# Shaping a minibinder against ErpA

The target was ErpA, an iron-sulfur cluster insertion protein from Clostridia, and the starting design was a 64-residue minibinder.

Target sequence: MKNVTMSEDAYNEFKAFLDESKVEGYNIRINFAGQSCSGPAFNISVSEVKEDDVTEVINDITFIIEKNLIDQFGGFLVLSEQENEGKGLSLKPLIETESSCGSCGGGCH

Starting binder sequence: RRYLIRFRLRDIRRARREIERLIREGYPFRYIVIDSDDEEAANRLYQELKEEFDFNPLFLIEPA

Predicted complex (target, then binder):
């Protein structure tokens, strides 16, 4: 049962990023930033736990995710730069669906 | 360290232009921190950059 998965490299990079960002606490919410034709986009914010959230504690970081996102995307994977083909630390859903054009009533076509 | 840039979103046009300039110059940033109380606007900026530039840096939104 894991809502957030990351390798040791990914954790180290993520923690270093948070420290450089001078966050006041390691309570990190994963947000759905919109659906694109290349897939769903996610970002993070500093937040507090709300009523419909689930949490995942990894060492000293508490990830906060809406339950609906877990139900829809199965959880989240944090990739290190190396795991992300040198493109930097990344956040991806475990379940990638091809319903990216769901804003269309019957698909984009 | 050298790969992190920070913006206050109350100047979103400036933030957008600066990020685009850094991408064109090949600056190797991997992280962006946005100080904003308008999370929706910050999310939209991220989505637009990802669509237009194959932009992949991790985007952190902090309350202003």
């Amino acid at each position: 049962m894991k809502n957030v998965t990351m390798s040791e490299d990914a954790y180290n990079e993520f923690k270093a990023f948070l420290d450089e960002s001078k966050v006041e606490g390691y309570n990190i919410r994963i947000n759905f930033a919109g659906q694109s034709c290349s897939g769903p986009a996610f970002n993070i914010s500093v937040s507090e736990v709300k009523e419909d959230d689930v949490t995942e504690v990894i060492n000293d970081i508490t990830f906060i995710i809406e339950k609906n996102l877990i139900d829809q995307f199965g959880g989240f994977l944090v990739l290190s730069e190396q795991e992300n083909e040198g493109k930097g630390l990344s956040l991806k859903p475990l379940i990638e669906t091809e319903s990216s054009c769901g804003s269309c009533g019957g698909g984009c076509h | 360290r050298r790969y992190l840039i920070r913006f206050r979103l109350r100047d979103i046009r400036r933030a957008r232009r600066e990020i685009e300039r850094l991408i064109r110059e090949g600056y190797p940033f991997r992280y962006i921190v946005i100080d904003s109380d308008d999370e929706e606007a910050a999310n939209r900026l991220y989505q637009e950059l990802k669509e237009e530039f194959d932009f992949n840096p991790l985007f952190l939104i902090e309350p202003a």

The site centered on a target strand whose Ile44 and Val46 paired, backbone to backbone, with the binder's third strand. On one side lay a hydrophobic patch of target Phe14, Phe17 and Leu89, bordered by Glu20 and Ser21. On the other, the binder's second helix faced target Ala33, Gly34 and Asn43.

Every structure and outcome here was computed, and none was measured in a laboratory. Each mutant was compared with the working design, the best found up to that point.

## Phenylalanine 59 to lysine, proline 63 to serine

Binder Phe59, in the third strand, hydrogen-bonded to the backbone of target Ile44, while loop residue Pro63 grazed target Val46. The modelled interface deteriorated sharply, and the starting design was kept. No reliable binding arrangement emerged. Lysine can make the same backbone bonds, so the swaps may instead have removed support for the strand.

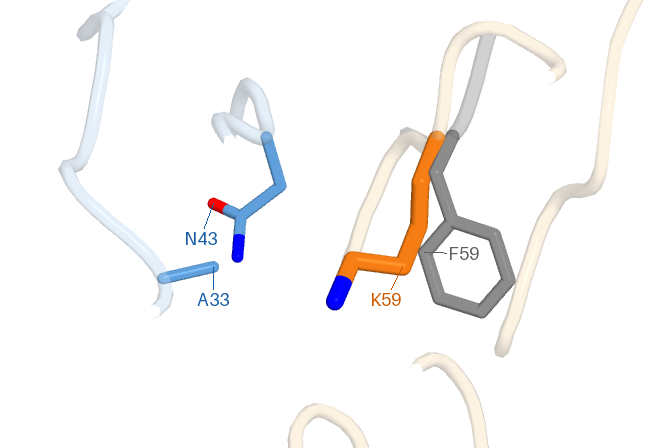
Phenylalanine 59 to lysine near target Ala33 and Asn43, with the old side chain gray, the new one orange and target residues blue. In every panel, a dashed line is a polar contact in that particular model; the text goes by what most predictions agree on, which may be fewer bonds.

## Isoleucine 12 to arginine, tyrosine 46 to methionine, glutamine 47 to methionine

In the binder's second helix, Tyr46 lay against target Ala33 and Asn43, and Gln47 against target Gly34. Ile12, in its first helix, made no lasting contact. The calculation favored this mutant, which became the working design. Both methionines kept the old contacts, Met47 added target Ala41, and Arg12 stayed off the interface. Flexible, nonpolar chains probably suited this surface of mostly small residues.

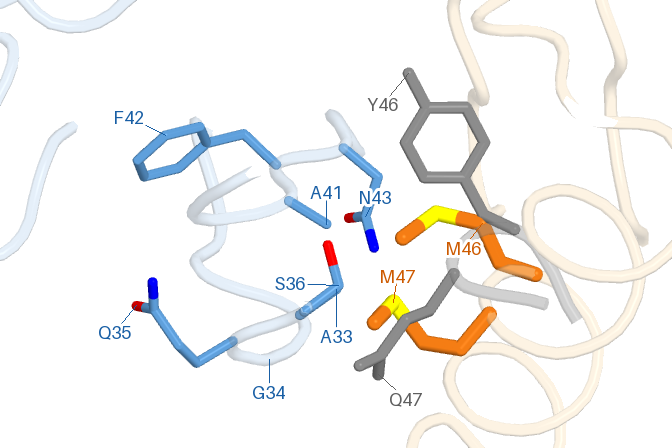
Tyrosine 46 and glutamine 47 to methionine, beside target Ala33, Gly34, Ala41 and Asn43.

## Valine 33 to leucine, asparagine 43 to leucine

Binder Val33, in the second strand, brushed target Phe17 and Ser21. The binder's helical Asn43 touched target Ala33 and hydrogen-bonded to the target's own Asn43. The result was a predicted loss, and both swaps were dropped. Leu33 settled against target Ser21, while Leu43 kept its neighbors but lost the hydrogen bond, a plausible cause.

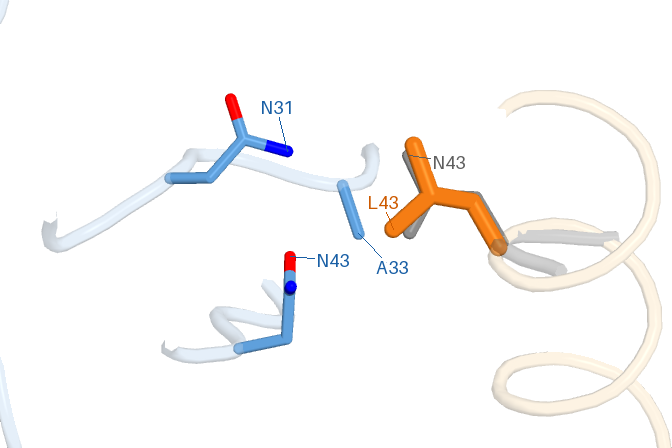
Asparagine 43 to leucine, facing target Asn31, Ala33 and Asn43.

## Leucine 4 to isoleucine, glutamate 62 to isoleucine

Leu4, in the binder's first strand, rested on target Phe17, Glu20 and Ser21. Glu62, in its third, only skimmed target Val23 and Val46. The modelled interface improved, and both swaps were retained. Ile4 lost target Ser21 and Ile62 stayed peripheral, but binder Arg2, Val33 and Glu39 gained contacts with target Glu20, Phe17 and Asn31, respectively. Beta-branched isoleucine suits strands and may have steadied the sheet.

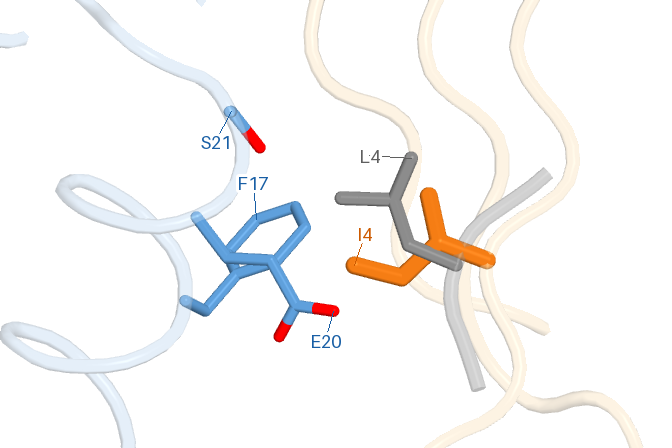
Leucine 4 to isoleucine, beside target Phe17, Glu20 and Ser21.

## Arginine 6 to leucine, tyrosine 31 to lysine, asparagine 43 to tyrosine

In the binder's sheet, Arg6 hydrogen-bonded to the backbone of target Ser21, and Tyr31 covered target Phe17 and Leu89. Binder Asn43 bonded to target Asn43. The mutant scored far below the working design and was discarded. It could not be placed with confidence, perhaps because it removed polar partners while bringing a charge to the hydrophobic patch.

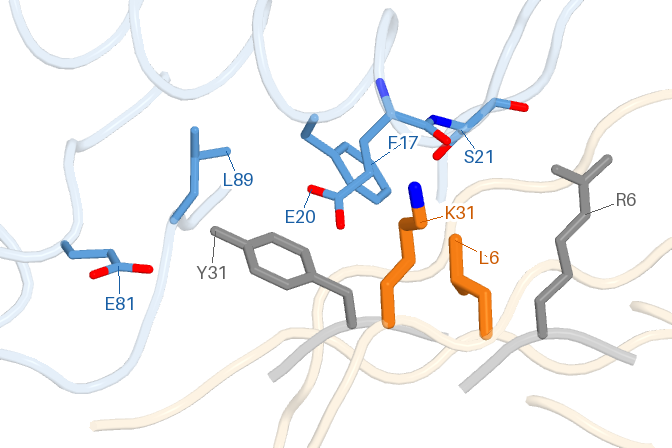
Tyrosine 31 to lysine and arginine 6 to leucine, laid onto the earlier design's pose near target Phe17, Ser21 and Leu89.

## Arginine 30 to glutamate, leucine 58 to serine, isoleucine 62 to tryptophan

Binder loop residue Arg30 hydrogen-bonded to the backbone of target Gly86 and Lys87. In the third strand, Leu58 touched target Phe17, and Ile62 sat at the margin. These swaps were strongly disfavored and set aside. With no dependable complex to inspect, one likely explanation was that small, polar serine left the hydrophobic patch uncovered.

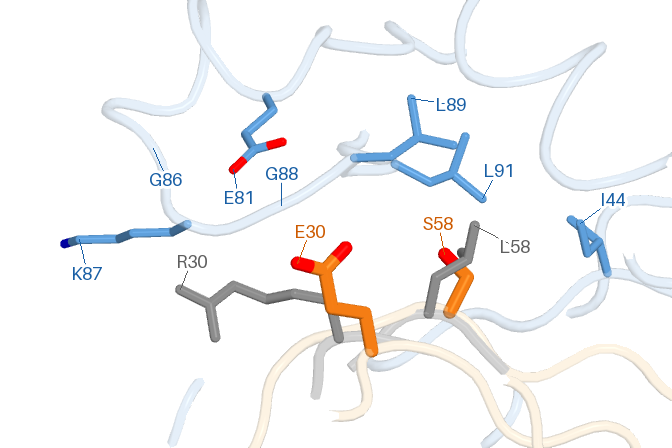
Arginine 30 to glutamate and leucine 58 to serine, near target Ile44, Lys87 and Leu89.

## Arginine 2 to methionine, phenylalanine 59 to methionine

Arg2, in the binder's opening loop, formed a salt bridge with target Glu20, and Phe59 paired with target Ile44. The swaps were predicted to stabilize the complex and were carried forward. Met2 lay on target Ala16 and Phe17, while Met59 preserved the pairing and reached target Asn43. Binder Tyr31 also gained a hydrogen bond to the backbone of target Leu89. Broader packing apparently outweighed the lost salt bridge.

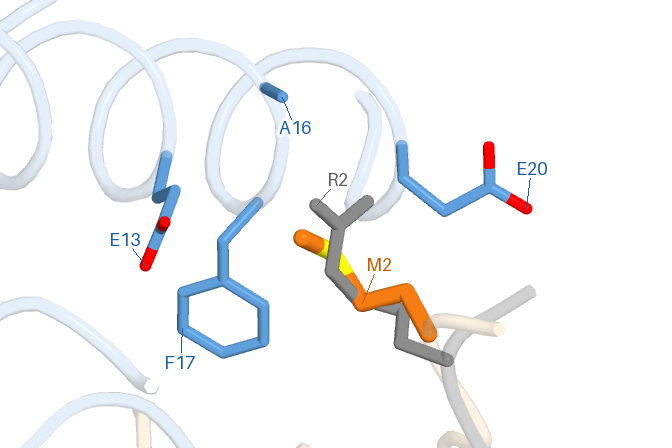
Arginine 2 to methionine, beside target Ala16, Phe17 and Glu20.

## Tyrosine 31 to valine, glutamate 39 to tyrosine

Binder Tyr31 spanned target Phe17, Gly88 and Leu89, whereas Glu39, in the second helix, now hardly reached target Asn31 and Ser45. The modelled interface deteriorated, so the working design stood. Val31 retained only target Phe17, and Tyr39 made glancing contacts. Losing the long ring and its hydrogen bond at position 31 probably mattered most.

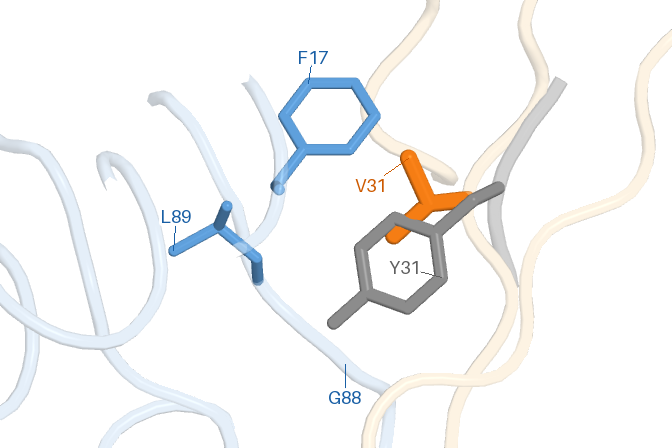
Tyrosine 31 to valine, near target Phe17, Gly88 and Leu89.

## Methionine 2 to arginine, methionine 47 to phenylalanine, isoleucine 62 to leucine

Binder Met2 touched target Ala16 and Phe17, Met47 lay along target Ala33 through Ser36 and Ala41, and Ile62 remained marginal. The calculation disfavored the mutant, and it was dropped. Arg2 met target Glu13 and Phe17, and Leu62 met target Val46, but Phe47 lost target Ala33 and Ala41. A rigid ring may have followed this surface less closely than methionine.

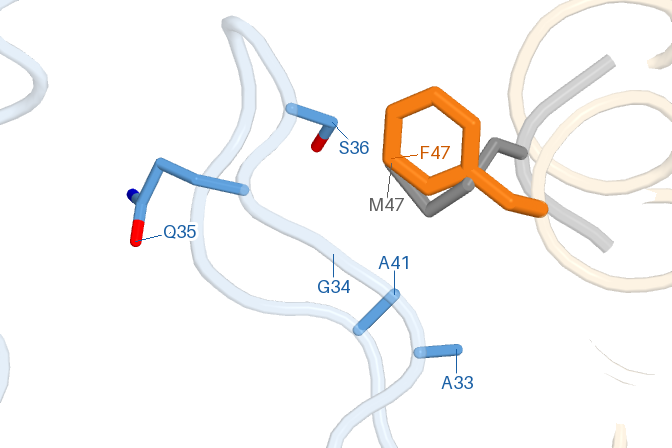
Methionine 47 to phenylalanine, against target Ala33 through Ser36 and Ala41.

## Glutamate 51 to arginine, leucine 60 to methionine, isoleucine 62 to tryptophan

Glu51, in the binder's second helix, touched target Ser36. Leu60, along the strand from marginal Ile62, nestled among target Phe17, Ile44 and Ser45. A large predicted loss ruled these swaps out. Arg51 left the interface and Met60 lost target Ser45, although Trp62 reached target Val23 and Val46. Binder Tyr31 and Met47 also shed contacts, suggesting a disturbance across the site.

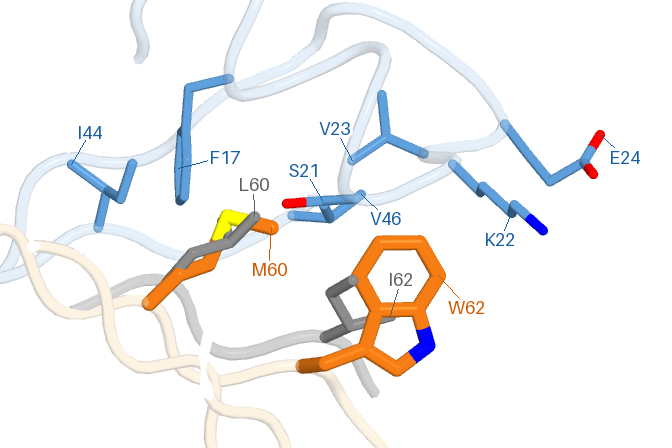
Leucine 60 to methionine and isoleucine 62 to tryptophan, near target Phe17, Val23, Ile44 and Val46.

## Glutamate 39 to isoleucine, asparagine 43 to aspartate, leucine 60 to valine

Binder Glu39 grazed target Asn31 and Ser45, binder Asn43 bonded to its target namesake, and Leu60 bridged the target's helix and strand. This mutant scored below the working design and was not kept. Ile39 remained peripheral and Asp43 preserved the hydrogen bond, but Val60 lost target Ser45, and binder Leu58 lost target Ile44. Valine was possibly too short for this central position.

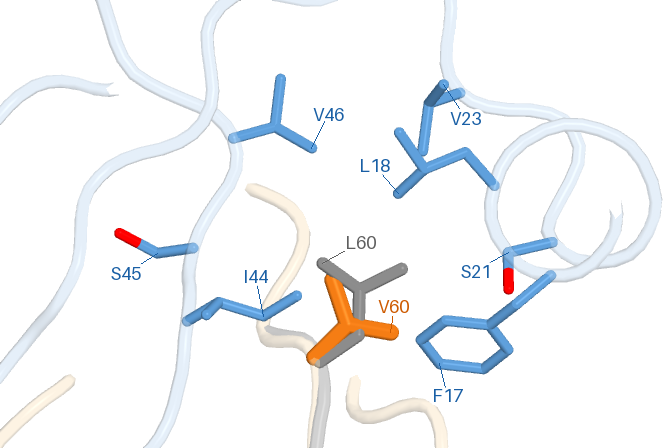
Leucine 60 to valine, among target Phe17, Ile44 and Ser45.

## Methionine 2 to leucine, tyrosine 31 to tryptophan, glutamate 51 to arginine

Binder Met2 and Tyr31 both leaned on target Phe17, while Glu51 touched target Ser36. The combination was predicted to destabilize the complex greatly and was rejected. Leu2 left the target helix, Trp31 lost target Gly88 and the hydrogen bond to Leu89, and Arg51 again found no steady partner. Any of these losses could have contributed.

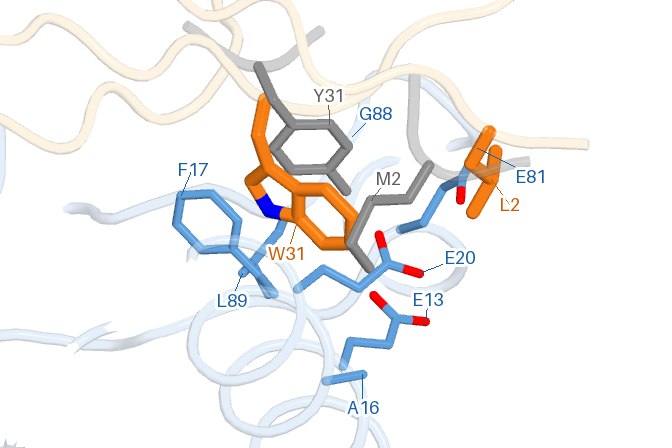
Tyrosine 31 to tryptophan and methionine 2 to leucine, near target Ala16, Phe17, Gly88 and Leu89.

## Methionine 2 to valine, leucine 58 to valine, leucine 60 to lysine

All three binder residues contacted target Phe17, and both leucines also met target Ile44. The modelled interface deteriorated severely, leaving the working design in place. The mutant found no convincing placement. Burying lysine while shortening nearby nonpolar chains probably undermined the hydrophobic center.

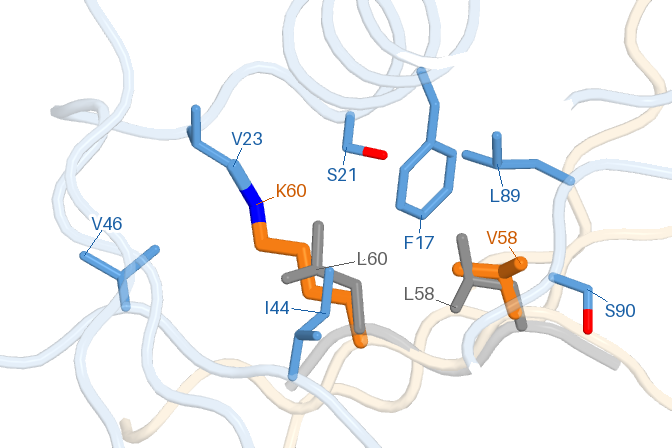
Leucine 60 to lysine and leucine 58 to valine, near target Phe17, Ile44 and Leu89.

## Isoleucine 5 to leucine, phenylalanine 55 to leucine, leucine 58 to phenylalanine

Binder Leu58 sat against target Phe17, Ile44 and Leu89. Neither Ile5, in the first strand, nor loop residue Phe55 consistently touched ErpA. This mutant scored above the working design and replaced it. Phe58 kept the old partners and added target Phe14 and Ser90, while the new leucines stayed off the interface. The ring likely filled the patch more fully, though indirect effects of the other swaps could not be excluded.

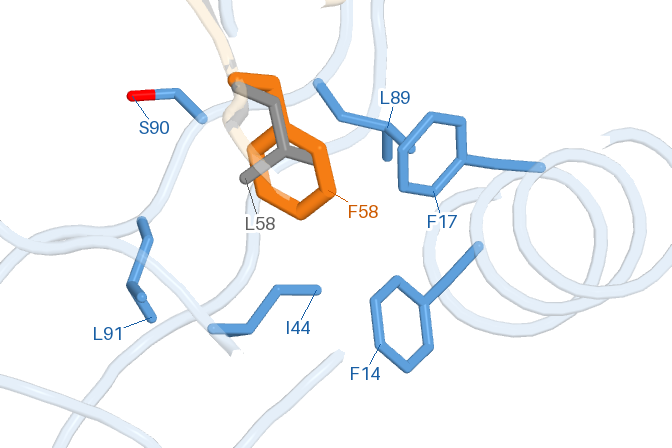
Leucine 58 to phenylalanine, among target Phe14, Phe17, Ile44, Leu89 and Ser90.

## Tyrosine 3 to asparagine, asparagine 43 to serine, alanine 64 to glutamine

Binder Asn43 touched target Ala33 and bonded to target Asn43. First-strand Tyr3 and terminal Ala64 had no regular target partners. The swaps brought a predicted gain and were adopted. Ser43 reproduced asparagine's interactions and the other positions stayed uninvolved, so the contacts did not explain the gain.

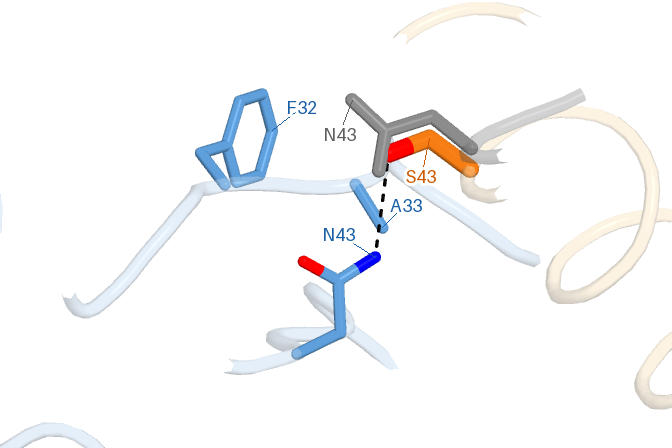
Asparagine 43 to serine, beside target Phe32, Ala33 and Asn43.

## Arginine 30 to glutamate, glutamate 39 to valine

Binder Arg30 now rested against target Lys87, and Glu39 hydrogen-bonded to target Ser45. The calculation favored the pair, and both were kept. Glu30 touched target Lys87 and Gly88, while Val39 traded the hydrogen bond for packing against target Asn31. A negative charge may have suited the nearby lysine, although no salt bridge appeared. Glutamate's acceptance here suggested that its earlier companions, Ser58 and Trp62, lay behind that mutant's large loss.

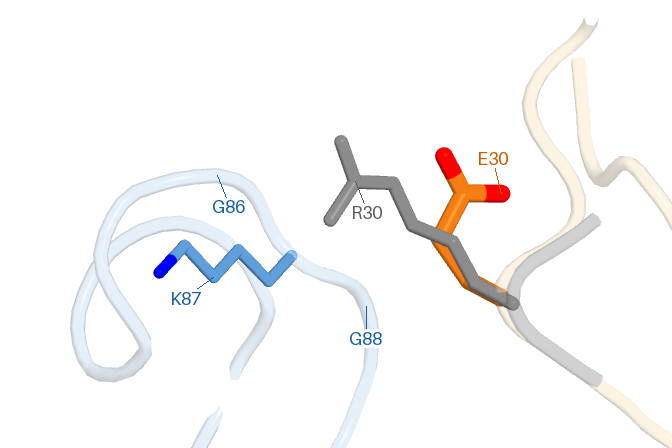
Arginine 30 to glutamate, beside target Gly86, Lys87 and Gly88.

## The resulting design and what ErpA wants

That last mutant was the best overall, scoring far above the starting design with a confidently predicted interface.

Final binder sequence: RMNILRFRLRDRRRARREIERLIREGYPFEYIVIDSDDVEAASRLMMELKEEFDLNPFMLIIPQ

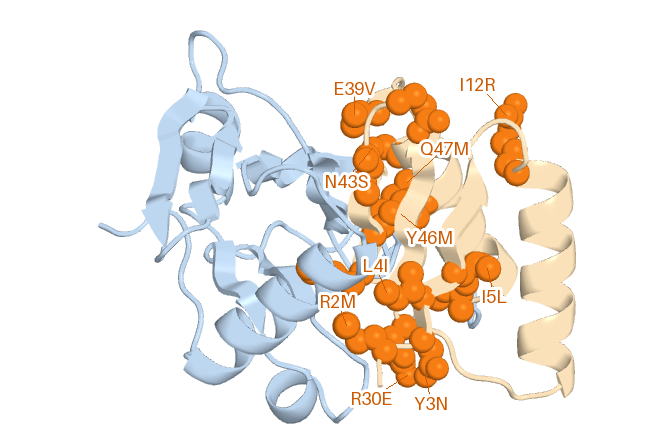
The whole final complex, with the target pale blue, the binder pale orange and side chains that differ from the start as orange spheres.

Because no swap was tested alone, preferences at individual positions were inferences. The predictions favored a binder strand pairing through positions 59 and 61 with target Ile44 and Val46. Beside it, they favored nonpolar cover around target Phe17: phenylalanine at binder position 58, leucine at 60, methionine at 2, isoleucine at 4, and a tyrosine at 31 that also hydrogen-bonded to target Leu89.

On the binder's second helix, they favored flexible methionines at 46 and 47 and a small hydrogen-bonding residue at 43, with valine at 39 and loop glutamate at 30 accepted at the rim. They disfavored mutants with lysine at 31, 59 or 60, smaller side chains at 31, 58 or 60, bulkier rings at 31, 47 or 62, or arginine at 51.